# A minibinder at the surface of 8-oxo-dGTP diphosphatase

The target was 8-oxo-dGTP diphosphatase from Ignavibacteriota.

Target sequence: MFGAGIILLNKENQILLLLRDDKTDIPFPNMWDIPGGKVEQNEDPESTVRREMMEELGIDDLGDLDLFKIHKSENLSDYIFWKRIDLNPYEIELKEGQKIEYFDLSRIRSTKLAFNYNTVLEEFFLMLSENE

Starting binder: LLKEFLKYLRDEEGEYYAFQVMSSLRQLRNQGNNPRFDELMDDIFDVIIDFAESEGKEESAEMLKMIKEQAKEDPEAFKEELKKALEEAEKQQ

The two are predicted to dock like this:
């Protein structure tokens, strides 16, 4: 099974995360996650990210996306994209999940994320530091 | 050979399996200008080979392994081969 998610990085090198709903019938309830979802039929992973960004955050102008890596979590393979973009959380009408907040690396290291995305995001910041 | 594999997918495999493999190959084509293409190519092939094996698609997995090795020998040539092969497959619909 395939999924797709996105690392939304601002100019302060913080990542926009989404707090999942606190429901007992979903995986990883009430945990912080990157925006994204499952790849649907007749969809490629990049199209999944664009669809989910509209559905979750109401955003449709992401432009070109770079793939960072594929993250394996049990029987799910997630295509993880990234984009440097300055989004204002106060201007976003959140359509799914409880809230959105920017996390820096320190907060990511001290917060258990859904799907073990901690590993992915720590690796991402290492890549950023190597390119500076 | 990638072109032969795409014909194999269309002619010999079910729609669900073929679509999932094609989706990953299209995503690989989309990364052609990514400076990390060689690394991502390796990862994408590993993912679709693992998928083929989990679905019991032994011949598909073996063909993908051969294609992966050819692609690793000359990634720039593979980018062009991938673009052309997918264009041809998409025109035959």
């Amino acid at each position: 099974m395939f999924g797709a998610g996105i690392i939304l990085l601002n100019k302060e090198n913080q990542i926009l995360l989404l707090l999942r709903d606190d429901k007992t019938d979903i995986p990883f309830p009430n945990m912080w996650d990157i925006p994204g979802g499952k790849v649907e039929q007749n969809e490629d992973p990049e199209s999944t990210v664009r669809r989910e960004m509209m559905e979750e955050l109401g955003i449709d102008d992401l432009g070109d996306l770079d793939l960072f890596k594929i993250h394996k979590s049990e029987n799910l393979s997630d295509y993880i994209f990234w984009k440097r973009i300055d989004l204002n959380p106060y201007e976003i009408e959140l359509k799914e999940g409880q809230k959105i907040e920017y996390f820096d690396l320190s907060r990511i290291r001290s917060t258990k994320l859904a799907f073990n995305y901690n590993t992915v995001l720590e690796e991402f910041f290492l890549m950023l530091s190597e390119n500076e | 050979l990638l072109k032969e594999f795409l014909k194999y997918l269309r002619d010999e495999e079910g729609e669900y399996y073929a679509f999932q493999v094609m989706s990953s190959l299209r995503q690989l084509r989309n990364q052609g200008n990514n400076p990390r293409f060689d690394e991502l190519m390796d990862d994408i092939f590993d993912v679709i080979i693992d998928f083929a094996e989990s679905e019991g698609k032994e011949e598909s997995a073996e063909m993908l392994k051969m294609i992966k090795e050819q692609a690793k020998e000359d990634p720039e040539a593979f980018k062009e081969e991938l673009k052309k092969a997918l264009e041809e497959a998409e025109k035959q619909q």

All structures and binding effects described here were predicted by computation, and none was measured.

## The target's strands at L67, K72 and Y79

The first variant combined N34L and D50L. In the starting binder, the initial reference, loop residue N34 hydrogen-bonded to the backbone of target L67, and D50 in helix 3 formed a salt bridge with target K72. Predicted engagement fell far below the reference. No reliable pose emerged, but leucine could have supplied neither polar interaction, which may explain the loss.

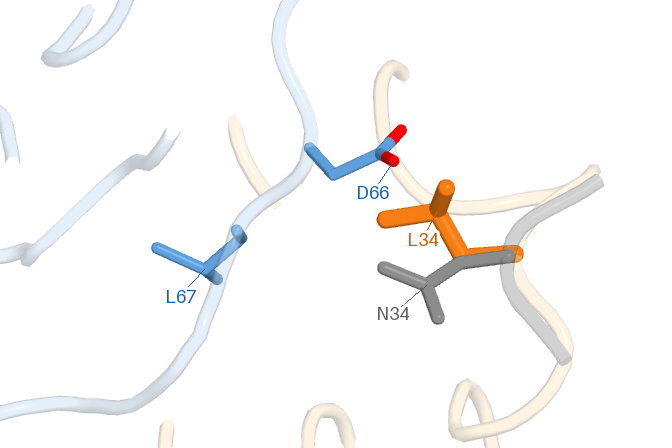
N34L beside target D66 and L67, with the old side chain gray, the new one orange and target residues blue. Throughout, dashed lines are the polar contacts of just the one model drawn; the discussion ignores those that don't recur across predictions.

S24F and Q31F changed helix 2, where S24 hydrogen-bonded to target Y79 and Q31 lay against target L67, bonding to its backbone. Were the binder to take on both, the expected result would be a large loss of binding. The variant could not be placed with confidence. Lost hydrogen bonds or crowding by either ring were plausible causes.

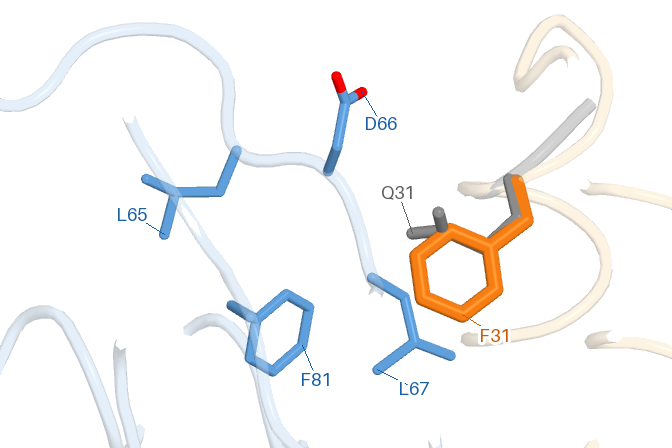
Q31F, laid onto the earlier design's pose, near target L65, D66, L67 and F81.

Q27I replaced a helix 2 glutamine that rested on target P45, Y79 and F81 and hydrogen-bonded to the backbone of target E46. In this variant, predicted recognition was better, and it became the reference. Isoleucine gave up the hydrogen bond but still met the same rings, suggesting that this patch preferred a branched hydrocarbon to an amide, which is costly to bury.

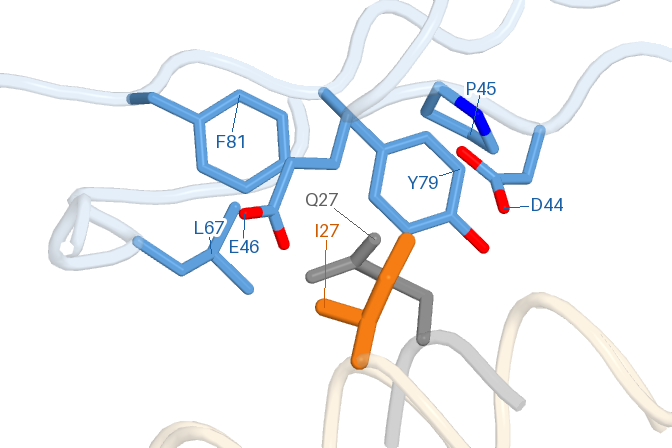
Q27I among target P45, E46, Y79 and F81.

Q20M and S24N came together in helix 2. Binder Q20 touched target F2 and by now bonded to the backbone of target E43, while binder S24 bonded to target Y79. The predictions flagged a possible affinity gain, and both changes were carried forward.

Binder M20 lay against target F2 and P45, and binder N24 kept the bond to Y79 while adding packing. In helix 3, binder D43 gained contact with target I70 and a bond to its backbone, although binder I27 lost target F81 and binder I44 lost target L67. Flexible, nonpolar methionine probably suited the neighboring rings, but this variant did not separate the changes.

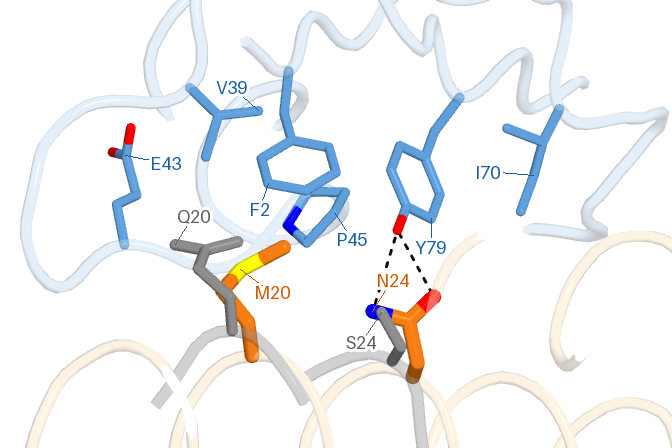
Q20M and S24N near target F2, E43, P45 and Y79.

## The target's I70 and the loop from V39 to D44

D43S shortened the aspartate that had just reached target I70, while K91A changed a helix 5 residue with no lasting target contact. Adding the pair was predicted to make binding little different, and the reference stood. Binder S43 only grazed I70, and binder I44 lost touch with it, so those contacts appeared dispensable.

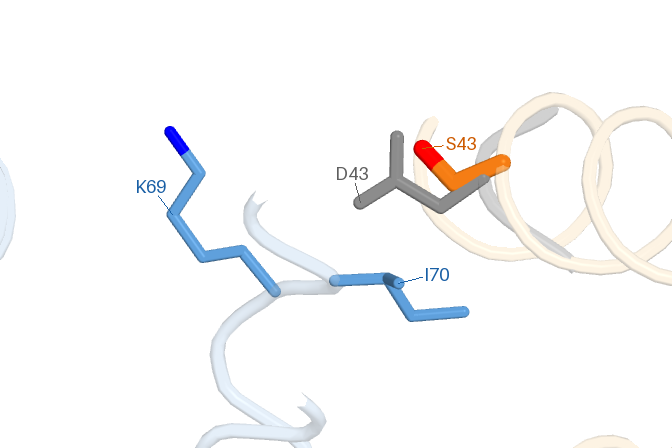
D43S beside target K69 and I70.

Y16F, A18W and F19I altered helix 2. Binder Y16 brushed target F2 and the loop around V39, binder A18 had no steady partner, and binder F19 covered target N42, E43 and D44. Modelled engagement was reduced relative to the reference, and the set was dropped. Binder F16 reached target Q41, but binder I19 only skimmed the loop, and binder D43 lost its backbone bond. Looser loop packing may have contributed, though no single change could be blamed.

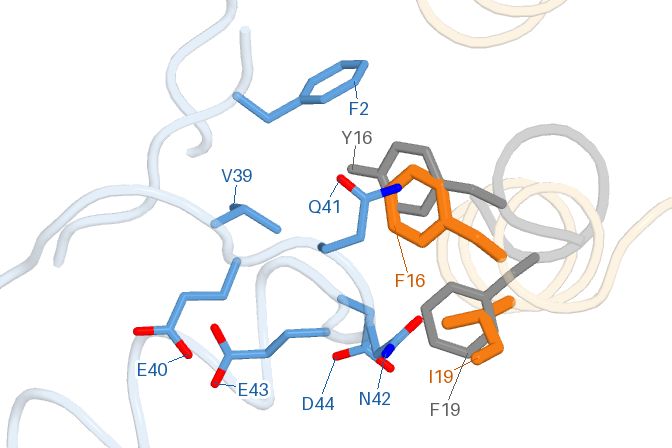
Y16F and F19I near target F2 and the loop from V39 to D44.

D43S was then tried alone, again replacing the side chain bonded to the backbone of target I70. Were the binder to adopt it, the predicted result would be essentially unchanged binding, and it was not kept. Serine again made only glancing contact. The aspartate's hydrogen bond perhaps earned little more than the bonds to water it replaced.

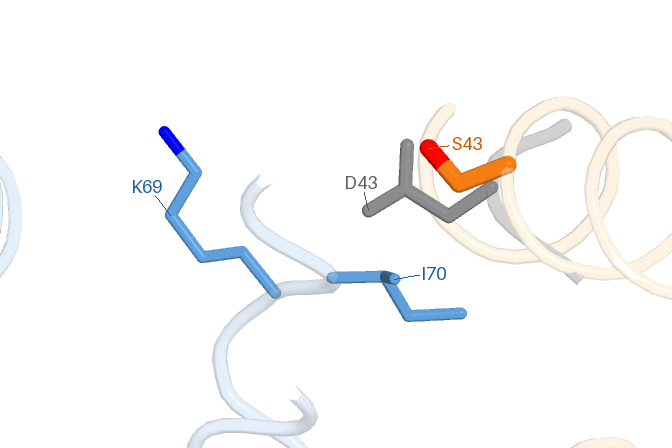
The single change D43S near target K69 and I70.

N24S restored serine where asparagine had packed against and bonded to target Y79, and N33D changed a binder loop residue without a steady partner. In this variant, computed recognition was intact, and the reference stayed. Binder S24 kept the hydrogen bond, and binder M20 extended onto Y79. Either small polar residue seemed adequate, hinting that methionine had supplied much of the earlier gain.

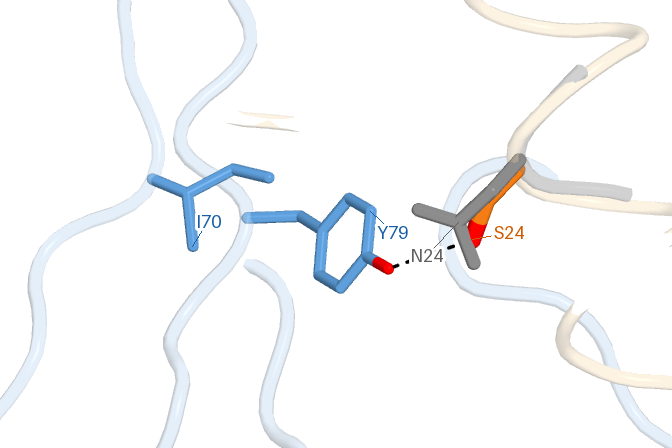
N24S beside target I70 and Y79.

Y16F returned with N34S and E87A. Binder Y16 brushed the target's loop, binder N34 now scarcely reached target L67, and E87 in binder helix 5 made no stable contact. The predictions marked the set as possibly neutral for affinity, and it was left behind. Binder F16 grazed target N42, while the new serine and alanine held no target contact. The original backbone bond from position 34 was apparently unnecessary here.

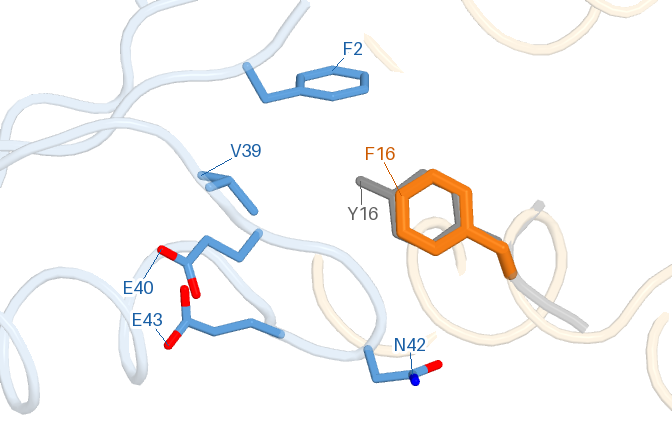
Y16F near target F2, V39, E40, N42 and E43.

F19I replaced the ring lying across target N42, E43 and D44, while E53K reversed a helix 3 charge with no steady target partner. Adding both was expected to leave binding about the same, so the reference remained. Binder I19 packed only against N42, binder I27 shifted from target P45 to F81, and binder Q31 lost its hold on target L67. An aromatic ring at position 19 seemed optional, though the contacts did not explain why these losses cost so little.

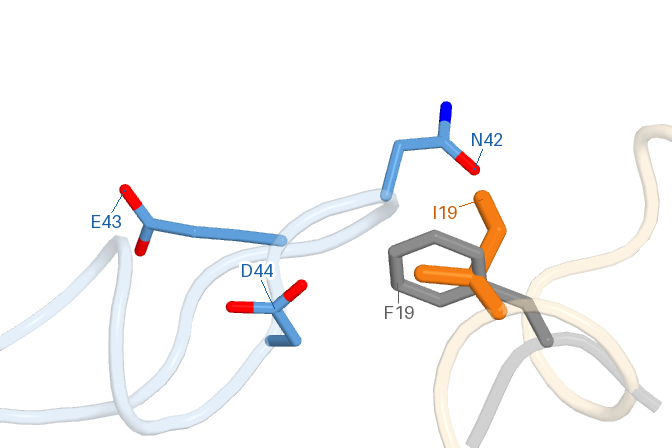
F19I beside target N42, E43 and D44.

## The target's face around F2, I70 and Y79

N24I removed the amide bonded to target Y79, and F51Y added a hydroxyl to the helix 3 ring resting on target F2. Their predicted effect was reduced engagement, and neither was retained. Binder I24 packed against F2 and Y79 without a hydrogen bond, binder Y51 still met F2, and binder D43 left target I70. Depriving Y79 of its polar partner was a plausible cost, but so was placing a hydroxyl beside F2.

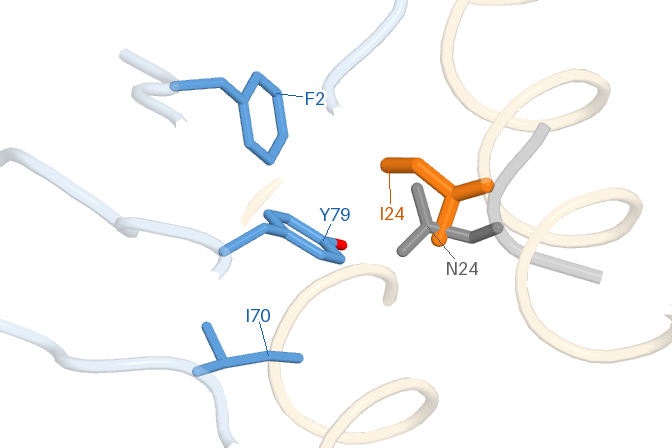
N24I among target F2, I70 and Y79.

D43W and D50W replaced the helix 3 aspartates that engaged the backbone of target I70 and the charge of target K72, respectively. Were the binder to carry both, the computed result would be a loss of binding, so the reference held. Binder W43 lay on target K69 and I70, and binder W50 on target F2. Since position 43 had tolerated serine, the missing salt bridge or the added bulk seemed a likelier cause than the lost backbone bond.

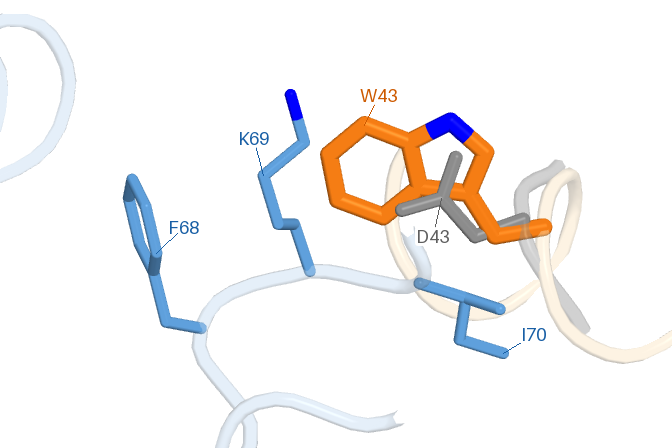
D43W beside target F68, K69 and I70.

F19E and I27F changed the helix 2 residues that covered the target's N42 to D44 stretch and its P45 and Y79, respectively. In this variant, predicted recognition was far poorer, and the pair was discarded. There was no dependable pose to inspect. Glutamate may have been repelled by target E43 and D44, or phenylalanine may have overfilled the space that isoleucine occupied.

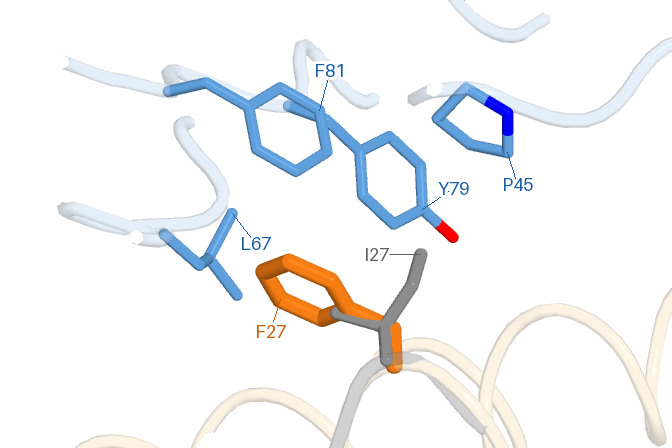
I27F, laid onto the earlier design's pose, near target P45, L67, Y79 and F81.

I44R put a charge in place of the helix 3 isoleucine that leaned on target I70. The predictions flagged a possible large loss of affinity, and isoleucine stayed. No trustworthy arrangement of the complex was found. A long, charged side chain was probably hard to accommodate near the nonpolar target residues L67 and I70.

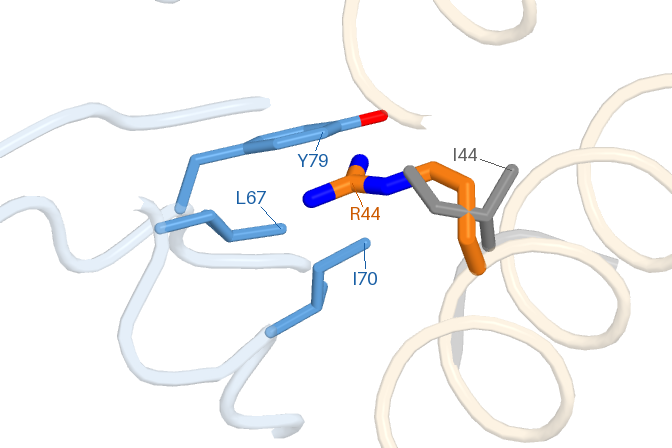
I44R, laid onto the earlier design's pose, near target L67, I70 and Y79.

## Binder helix 2 along the target's loop and P45

F19I was next paired with S23G. Binder F19 spanned target N42 to D44, and binder S23, one helical turn along, touched D44. Adding the pair was predicted to make binding tighter, and this variant became the reference.

Binder I19 met N42 and E43, while binder G23 hardly reached D44. Binder M20 gained target Y79 and binder I27 gained target E46 and F81, although binder D43 and I44 lost target I70. Because F19I had brought no gain in other company, glycine or the combination probably mattered, perhaps by letting helix 2 settle closer.

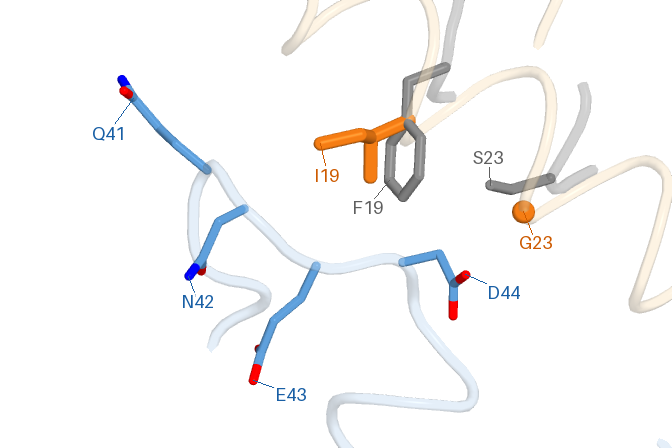
F19I and S23G beside target Q41, N42, E43 and D44.

Y16F and A18W reappeared with V47A. Binder Y16 now rested on target Q41, binder A18 still lacked a steady partner, and V47 in binder helix 3 touched target F2 and I70. Computed engagement improved, and all three changes entered the reference.

Binder F16 packed against target F2, V39 and Q41. Binder W18 held no target contact, and binder A47 only brushed target I70, K72 and Y79. Losing the hydroxyl may have helped the ring at position 16 reach nonpolar neighbors, but no change was isolated. Y16F and A18W had earlier been part of a poorer variant, so any benefit probably depended on context, such as the smaller residues at 23 and 47.

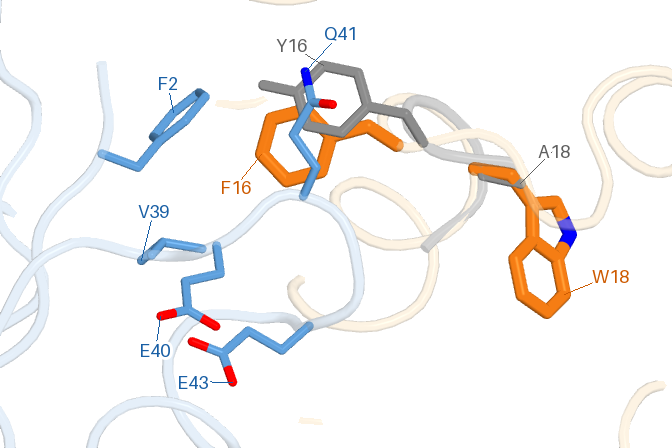
Y16F and A18W with target F2, V39, E40, Q41 and E43.

M20Y replaced the helix 2 methionine nestled among target F2, P45 and Y79. Were the binder to accept it, the predicted result would be a large loss of binding, and methionine was kept. Tyrosine touched the same residues and even hydrogen-bonded to Y79, while binder F16 lost target V39 and binder I19 lost target D44. The rigid ring may have displaced its neighbors, but the contacts did not explain so large a decline.

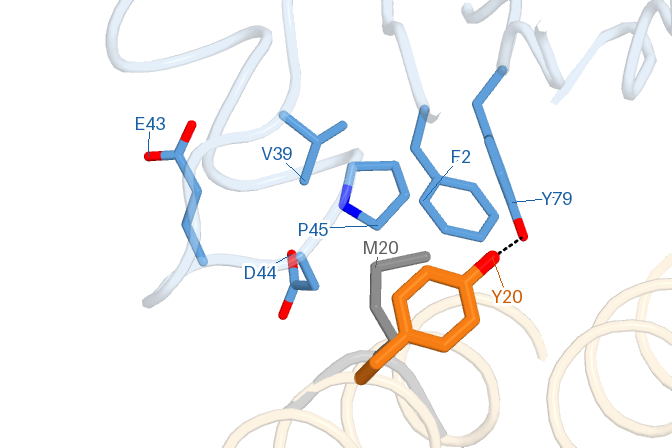
M20Y among target F2, V39, D44, P45 and Y79.

## The interface as a whole

The best design carried Y16F, A18W, F19I, Q20M, S23G, S24N, Q27I and V47A. It was predicted to bind far better than the starting binder, with a confidently modelled interface.

Final binder: LLKEFLKYLRDEEGEFYWIMVMGNLRILRNQGNNPRFDELMDDIFDAIIDFAESEGKEESAEMLKMIKEQAKEDPEAFKEELKKALEEAEKQQ

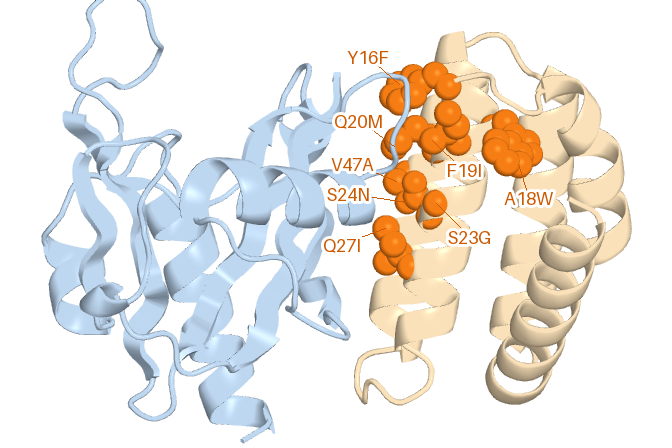
The whole final complex, with the target pale blue, the binder pale orange and side chains that differ from the start as orange spheres.

The predictions favored a closely fitted nonpolar face on binder helix 2: phenylalanine at 16 against target F2, V39 and Q41, a hydrophobic residue at 19 along the target's loop, flexible methionine at 20 among target F2, P45 and Y79, and isoleucine at 27 against target P45, L67 and F81. Small residues at binder positions 23 and 47 accompanied gains. On helix 3, binder L40 and I44 covered target L67, and binder F51 met target F2.

Around this packing, the favored design kept a small polar residue at 24 for target Y79, glutamine at 31 for the backbone of target L65 and L67, and aspartate at 50 for target K72. Binder R36 bonded to the backbone of target F68 but was never varied.

The clearest things to avoid were tyrosine at binder position 20 and arginine at 44. Combined changes also argued, less directly, against aromatic bulk at 24, 27 or 31, an acid at 19, and trading the polar residues at 24 and 50 for hydrophobic ones.